The starting design is a 74-residue minibinder whose two helices lie across a sheet of strands in its target, a tail fiber protein from Bifidobacterium tissieri.

Target sequence: MQNRFTEGSLTIRAGWDGQQAWWKRVGNIVFLFGSIRSTYGVNPAAGDPLFDLPVNAAKAENMTCMTNQSWHQVSILASAGSKTVKLVAGESGDWPTGTEIYLSGQYVAV

Starting design: SEEELKNILKQLEIILEKYKQFIKALKKAIEEAGDISEKEAEKFLKRVTKYFKKVIKKIIKKLEEYLEKIEKEN

Predicted starting complex, target first:
């Protein structure tokens, strides 16, 4: 089975709604795009899980994404050997319920 | 204020640069894979462009709201 040009919806973790959140695999690179929206108040430095990748990341990838919170950016992290992407950085303080992250990034798949 | 306008324009600059980098990386990955049909690649590139257009439209709407505020203040 060829895995060179496949796609699907992201598996969104509890606390987030994936309105139109997808992945596209091109060779060994997986691209992420679309948006997710929080159902709780968010501290962007707390390491909250956001979604699962379709395949484990081969190496750590830190991706910056814009948000609907005055269009400030956050950092999301795919750790080596893991499927879980976590929210790891942003402007300090609590952000409101309904925070949207506009996904844009890629990682190397195992 | 001028600071509000500069912030909105900066947001637009950032999203346009993200779009450029995303498309560049995607095209490079398609070329390196080597056997992806041109038709399927074009279809997916259009879908990505549509996504970024939606985000850009949200920023443009914020700019329009700013201009309406300035007009009312006159």
């Amino acid at each position: 089975m060829q895995n060179r040009f496949t796609e699907g919806s992201l598996t969104i973790r509890a606390g987030w709604d994936g309105q139109q959140a997808w992945w596209k695999r091109v060779g060994n690179i997986v691209f992420l795009f679309g948006s997710i929206r929080s159902t709780y108040g968010v501290n962007p430095a707390a390491g909250d899980p956001l979604f699962d990748l379709p395949v484990n990341a081969a190496k750590a990838e830190n991706m910056t994404c814009m948000t609907n919170q005055s269009w400030h950016q956050v950092s999301i992290l795919a750790s080596a050997g893991s499927k879980t992407v976590k929210l790891v950085a942003g402007e300090s303080g609590d952000w409101p319920t309904g925070t949207e992250i506009y996904l844009s990034g890629q990682y190397v798949a195992v | 204020s001028e600071e509000e306008l500069k912030n909105i324009l900066k947001q637009l600059e950032i999203i346009l640069e993200k779009y450029k980098q995303f498309i560049k990386a995607l095209k490079k990955a398609i070329e390196e894979a080597g056997d992806i049909s041109e038709k399927e690649a074009e279809k997916f590139l259009k879908r990505v462009t549509k996504y970024f257009k939606k985000v850009i439209k949200k920023i443009i709407k914020k700019l329009e709201e700013y201009l309406e505020k300035i007009e009312k203040e006159n």

The binder's first helix runs from target W71 and M66 to target F31 and V26. The connecting loop meets target R4 and F5, and the second helix returns over target F33 and Y102, with salt bridges to target E7 and E100. All structures and binding outcomes here are computed predictions, not measurements. Each round mutates the parent, meaning the best design so far.

Problem: What happens when F22Y, R47K, Y51Q and I59L are combined? Binder F22 rests against target F31 and S104, R47 against target E7 and W22, Y51 against target F33 and G34, and I59 against target W71.

Solution: The result is a far poorer predicted binder, and the starting design stays. Y22 adds hydrogen bonds to the target backbone and L59 reaches target M66, but K47 loses target W22 and Q51 loses target F33. The lost aromatic packing may outweigh the gains.

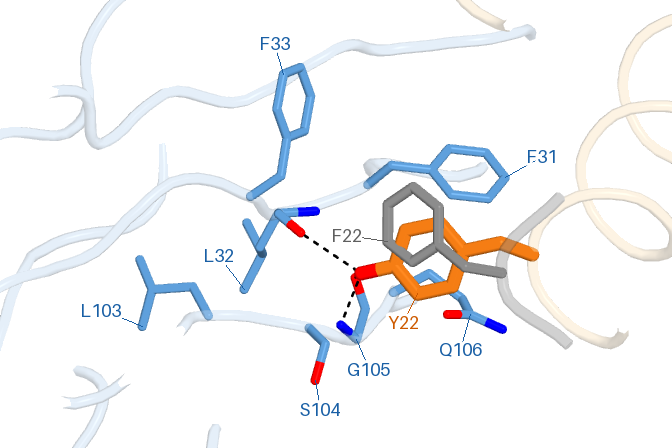
F22Y beside target F31, L32 and G105, with the old side chain gray, the new one orange and target residues blue. The close-ups each come from a single predicted structure, whose polar contacts are dashed; the text follows the consensus of the predictions, so the two can differ.

Problem: Binder L26 touches target F31. How does L26F fare?

Solution: It outperforms the parent in silico and is carried forward. The ring keeps target F31 and also reaches target F5 and V26, so it probably helps by covering more of this hydrophobic patch.

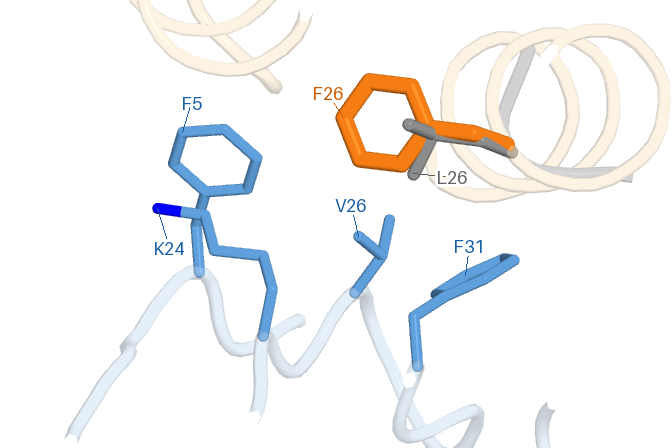
L26F among target F5, V26 and F31.

Problem: Binder I30 now lies against target F5 and V26, and V55 against target Y102. What do I30N and V55I do?

Solution: The calculation disfavors the pair, and neither is kept. Although I55 adds target W71, N30 only grazes its former partners, and binder N7 and K10 lose W71. A polar amide probably suits the hydrophobic patch less well than isoleucine.

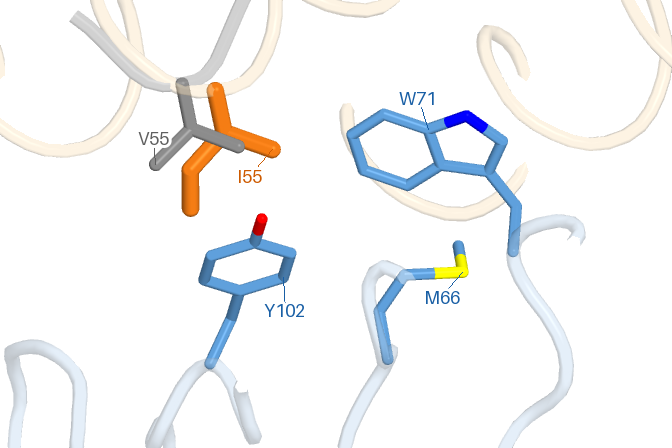
V55I near target M66, W71 and Y102.

Problem: Binder I15 leans on target M66. Does I15M change the prediction?

Solution: Hardly: it is predicted to be tolerated, and the parent stays. Methionine meets the same target residue, suggesting that either nonpolar side chain serves.

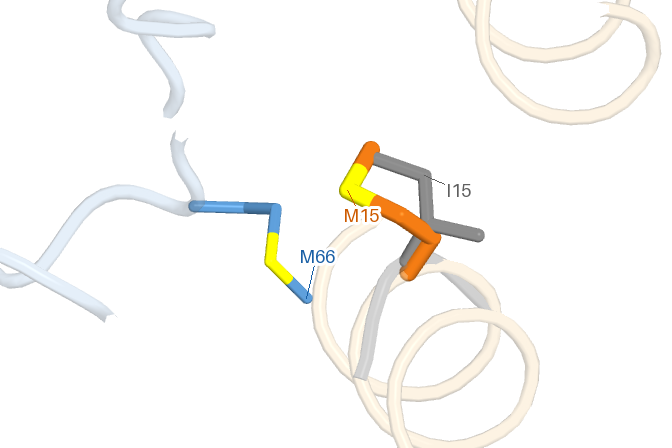
I15M next to target M66.

Problem: What follows from I14L, F22L, F26Y and V48H? Binder I14 contacts target M66 and Q73, while F22, F26 and V48 between them cover target F5, V26, F31 and F33.

Solution: The variant underperforms badly in silico and is dropped. It cannot be placed reliably on the target, so no contacts explain the result. Putting polar groups against hydrophobic residues is one possible cost.

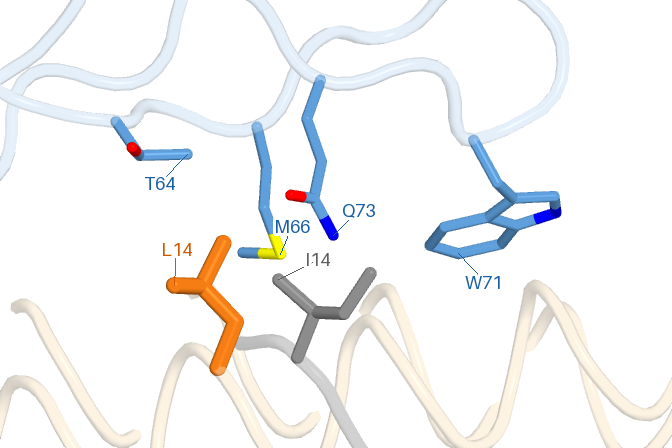
I14L with target T64, M66, W71 and Q73.

Problem: How do I30P, A33V, F44W and Y51H compare with the parent? Binder I30 touches target F5 and V26, and A33 skims the latter. F44 meets target K24 and F33, and Y51 meets target F33 and G34.

Solution: They are predicted to be very damaging, and the parent stands. The modelled placement is too uncertain to interpret. Proline may disrupt the first helix, though any of the four could contribute.

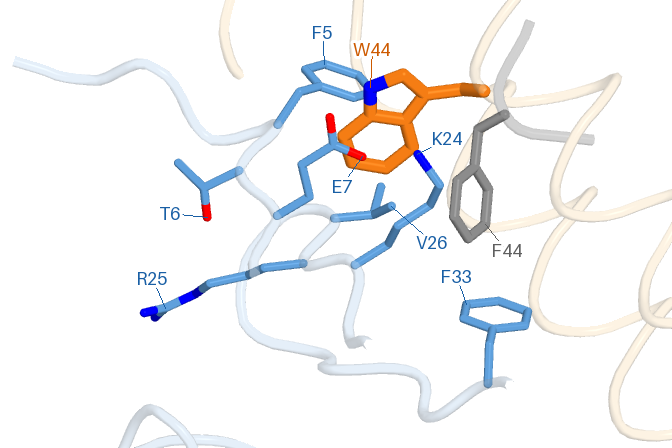
F44W amid target F5, K24, V26 and F33.

Problem: Binder F26 spans target F5, V26 and F31, while Y51 lies on target F33 and hydrogen-bonds to the backbone of target G34. What is the effect of F26V with Y51F?

Solution: This is a better predicted binder, and it becomes the parent. Binder V26 retains only target F31. F51 gives up the hydrogen bond but adds target Y102, and binder F22 gains target L32, S104 and G105. A fully nonpolar ring may sit better between target F33 and Y102, but neither mutation is tested alone.

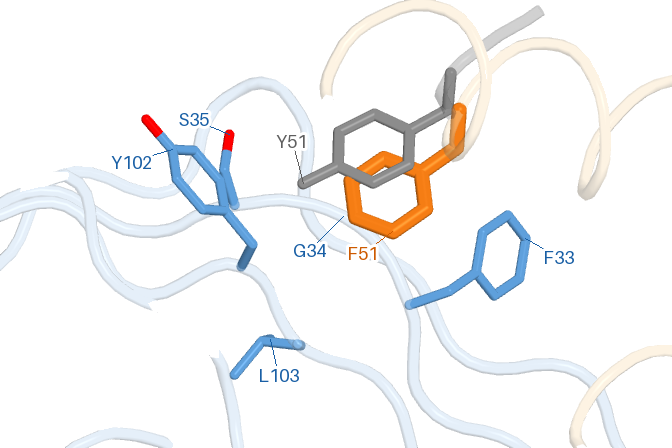
Y51F alongside target F33, G34 and Y102.

Problem: Binder F22 lies over target F31, F33 and their neighbors, and E40 just brushes target F5. Where do F22Y and E40D lead?

Solution: The calculation finds little difference, so the parent is retained. Y22 hydrogen-bonds to the backbone of target L32 but loses target F33, and D40 settles against target F5. These trades may cancel, which hints that F22Y was not the main liability in the first round.

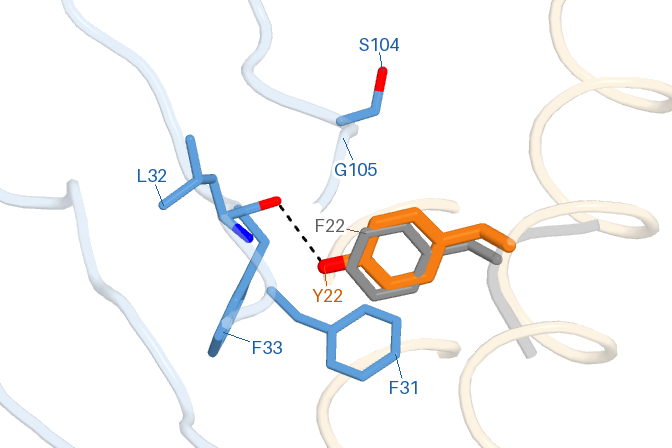
F22Y with target F31, L32, S104 and G105.

Problem: What about A25G, F51D, K54R and K58L? Binder A25 touches target F31, and F51 sits between target F33 and Y102. K54 hydrogen-bonds to target Q20, and K58 pairs with target E100.

Solution: The set is strongly disfavored by the calculation and discarded. R54 takes over the salt bridge and L58 meets target Y102, but D51 loses Y102 and G25 scarcely reaches target F31. A charge among aromatic rings and a glycine within a helix are both plausible costs.

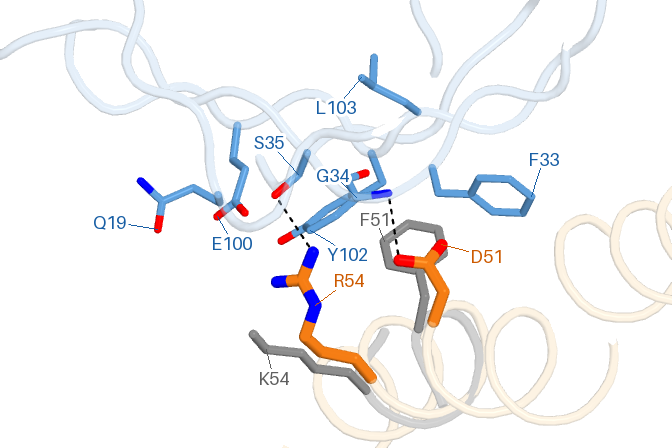
F51D and K54R near target F33, S35, E100 and Y102.

Problem: Binder K18 hydrogen-bonds to target T64 and Q73. What does K18F bring?

Solution: Predicted binding is about level, and lysine stays. The ring lies against target T64, C65 and M66, so nonpolar contact apparently compensates for the missing hydrogen bonds.

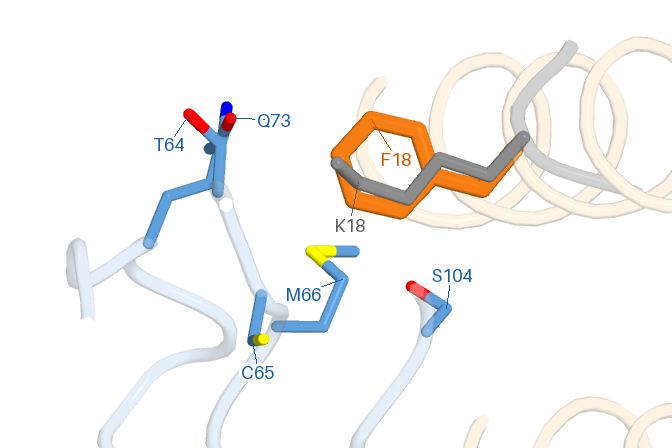
K18F beside target T64, C65, M66 and Q73.

Problem: How does the design respond to E40F and F51I? Binder E40 lightly touches target F5, and F51 covers target F33, G34 and Y102.

Solution: It becomes a much poorer predicted binder, and both mutations are rejected. No dependable arrangement emerges to show why. Branched isoleucine may be a poor substitute for a flat ring, but E40F could also be responsible.

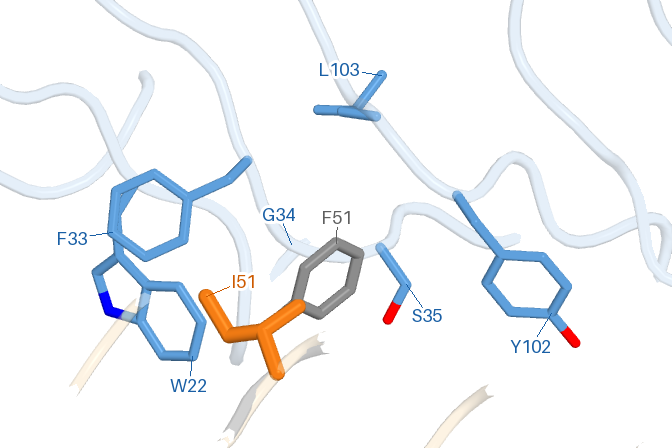
F51I, with the variant laid onto the parent's pose, near target F33, G34 and Y102.

Problem: What comes of Q11Y, K18R, E40Q and F51P? Binder Q11 rests on target M66 and W71, K18 bonds to target T64 and Q73, E40 skims target F5, and F51 lies by target F33 and Y102.

Solution: The combination underperforms heavily in silico and is set aside. The binder sits differently, with Y11 and R18 reaching target S104, P51 meeting target W22 and F33, and Q40 making no lasting contact. Proline both removes the ring and may distort the second helix, which could explain the shift.

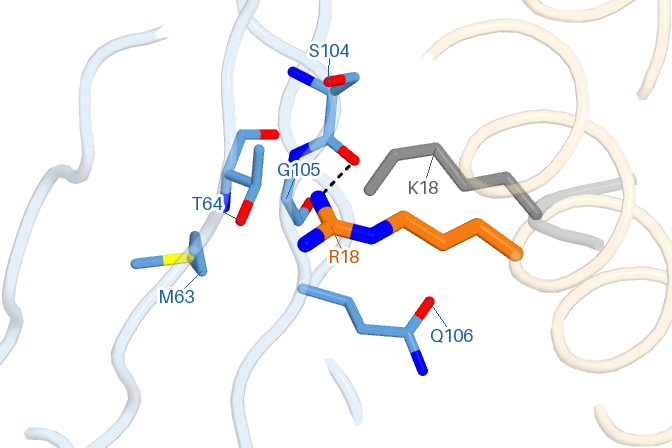
K18R, with the old binder laid onto the new pose, near target T64, S104 and G105.

Problem: Binder Q11 and I15 share target M66, F22 spreads from target F31 and F33 to S104 and G105, and A25 touches target F31. How do Q11A, I15M, F22A and A25I fare?

Solution: Together they are predicted to be advantageous, and all four enter the parent. A11 and M15 keep the existing partners. A22 retains only target F33, while I25 adds target Q106. Binder F44 also gains target F5 and W22, and V48 gains target F33. Shifting bulk from position 22 to 25 may let both helices settle better, though no single mutation can take the credit.

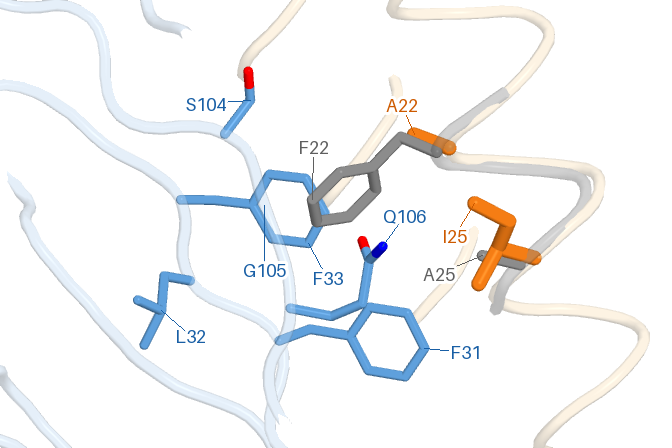
F22A and A25I over target F31, F33 and Q106.

Problem: What do I14V, K18R, I36N and E40Q yield? Binder I14 meets target M66 and Q73, K18 bonds to target T64 and Q73, and both I36 and E40 touch target F5.

Solution: They give a far poorer predicted binder, which is not kept. R18 gains bonds to target S104, but neither it nor V14 reaches target Q73. Q40 stays on target F5, while binder N36 and F44 let go of it. Uncovering that ring is a likely part of the cost.

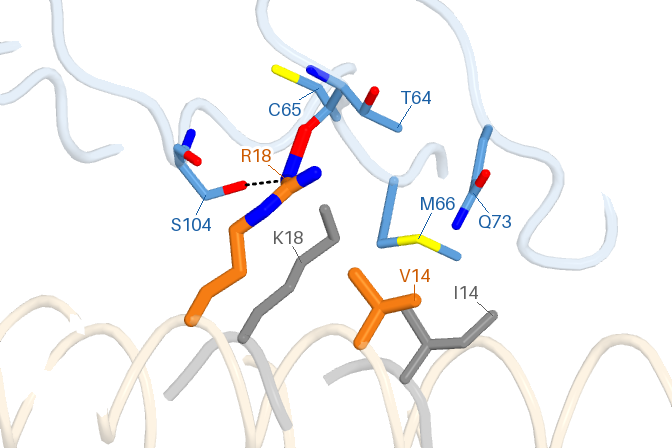
K18R and I14V around target T64, M66, Q73 and S104.

Problem: Binder N7 grazes target S70 and W71, F51 and V55 share target Y102, and I59 rests on target W71. What is the outcome of N7V, F51M, V55L and I59V?

Solution: The calculation strongly disfavors them, leaving the parent in place. L55 and V59 keep their partners and V7 remains peripheral. M51 holds target F33 but trades target G34, Y102 and L103 for W22, while binder A11 and I14 lose target M66. Removing the ring may unsettle the wider interface.

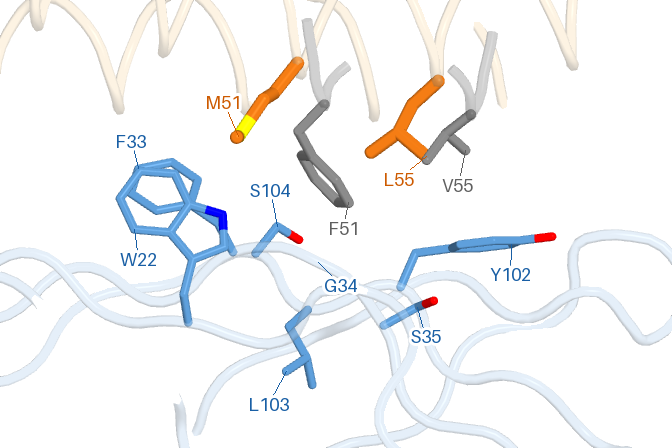
F51M and V55L by target W22, F33 and Y102.

Problem: Binder A33 only just reaches target V26, and I36 lies on target F5. What changes with A33V and I36V?

Solution: The pair is predicted to be tolerated without benefit, so the parent remains. V33 makes fuller contact with target V26 and V36 keeps target F5, suggesting some latitude in nonpolar size around the loop.

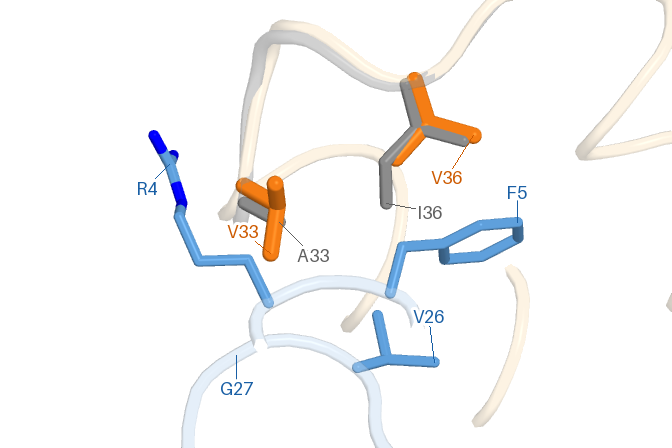
A33V and I36V near target F5 and V26.

The best design overall comes from the thirteenth round. It carries Q11A, I15M, F22A, A25I, L26V and Y51F relative to the start, and is a far better predicted binder with a confidently modelled interface.

Final design: SEEELKNILKALEIMLEKYKQAIKIVKKAIEEAGDISEKEAEKFLKRVTKFFKKVIKKIIKKLEEYLEKIEKEN

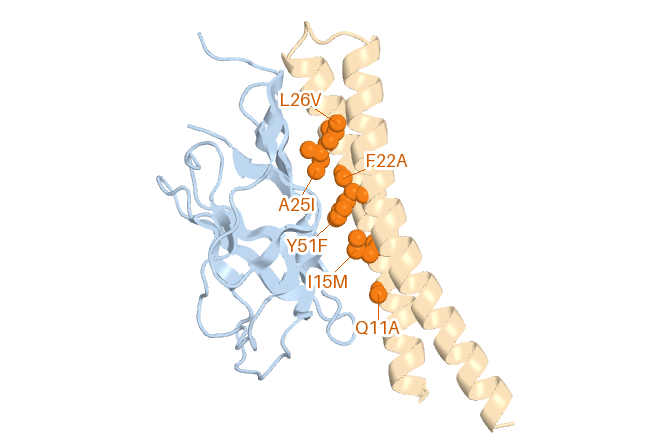
The final complex, with the target pale blue, the binder pale orange and side chains that differ from the start as orange spheres.

For this target, the predictions favor a continuous nonpolar face laid across the exposed aromatic rings. On the second helix, that means phenylalanine at 51 between target F33 and Y102, and F44 reaching target F5, W22, F31 and F33. Binder V48, F52, V55 and I59 extend this face toward target W71, while R47 pairs with target E7.

On the first helix, they favor nonpolar side chains at 11, 14 and 15 around target M66, and a small residue at 22 combined with aliphatic ones at 25 and 26 over target F31. Position 18 accepts either a hydrogen-bonding lysine or a phenylalanine, and isoleucine or valine at loop position 36 keeps target F5 covered.

The predictions disfavor designs with polar residues at 30, 36 or 48, proline or glycine within the helices, or no six-membered ring at 51. These warnings all come from combined mutations, so individual blame is uncertain, but the pattern at 51 recurs most: every variant lacking phenylalanine or tyrosine there is a far poorer predicted binder.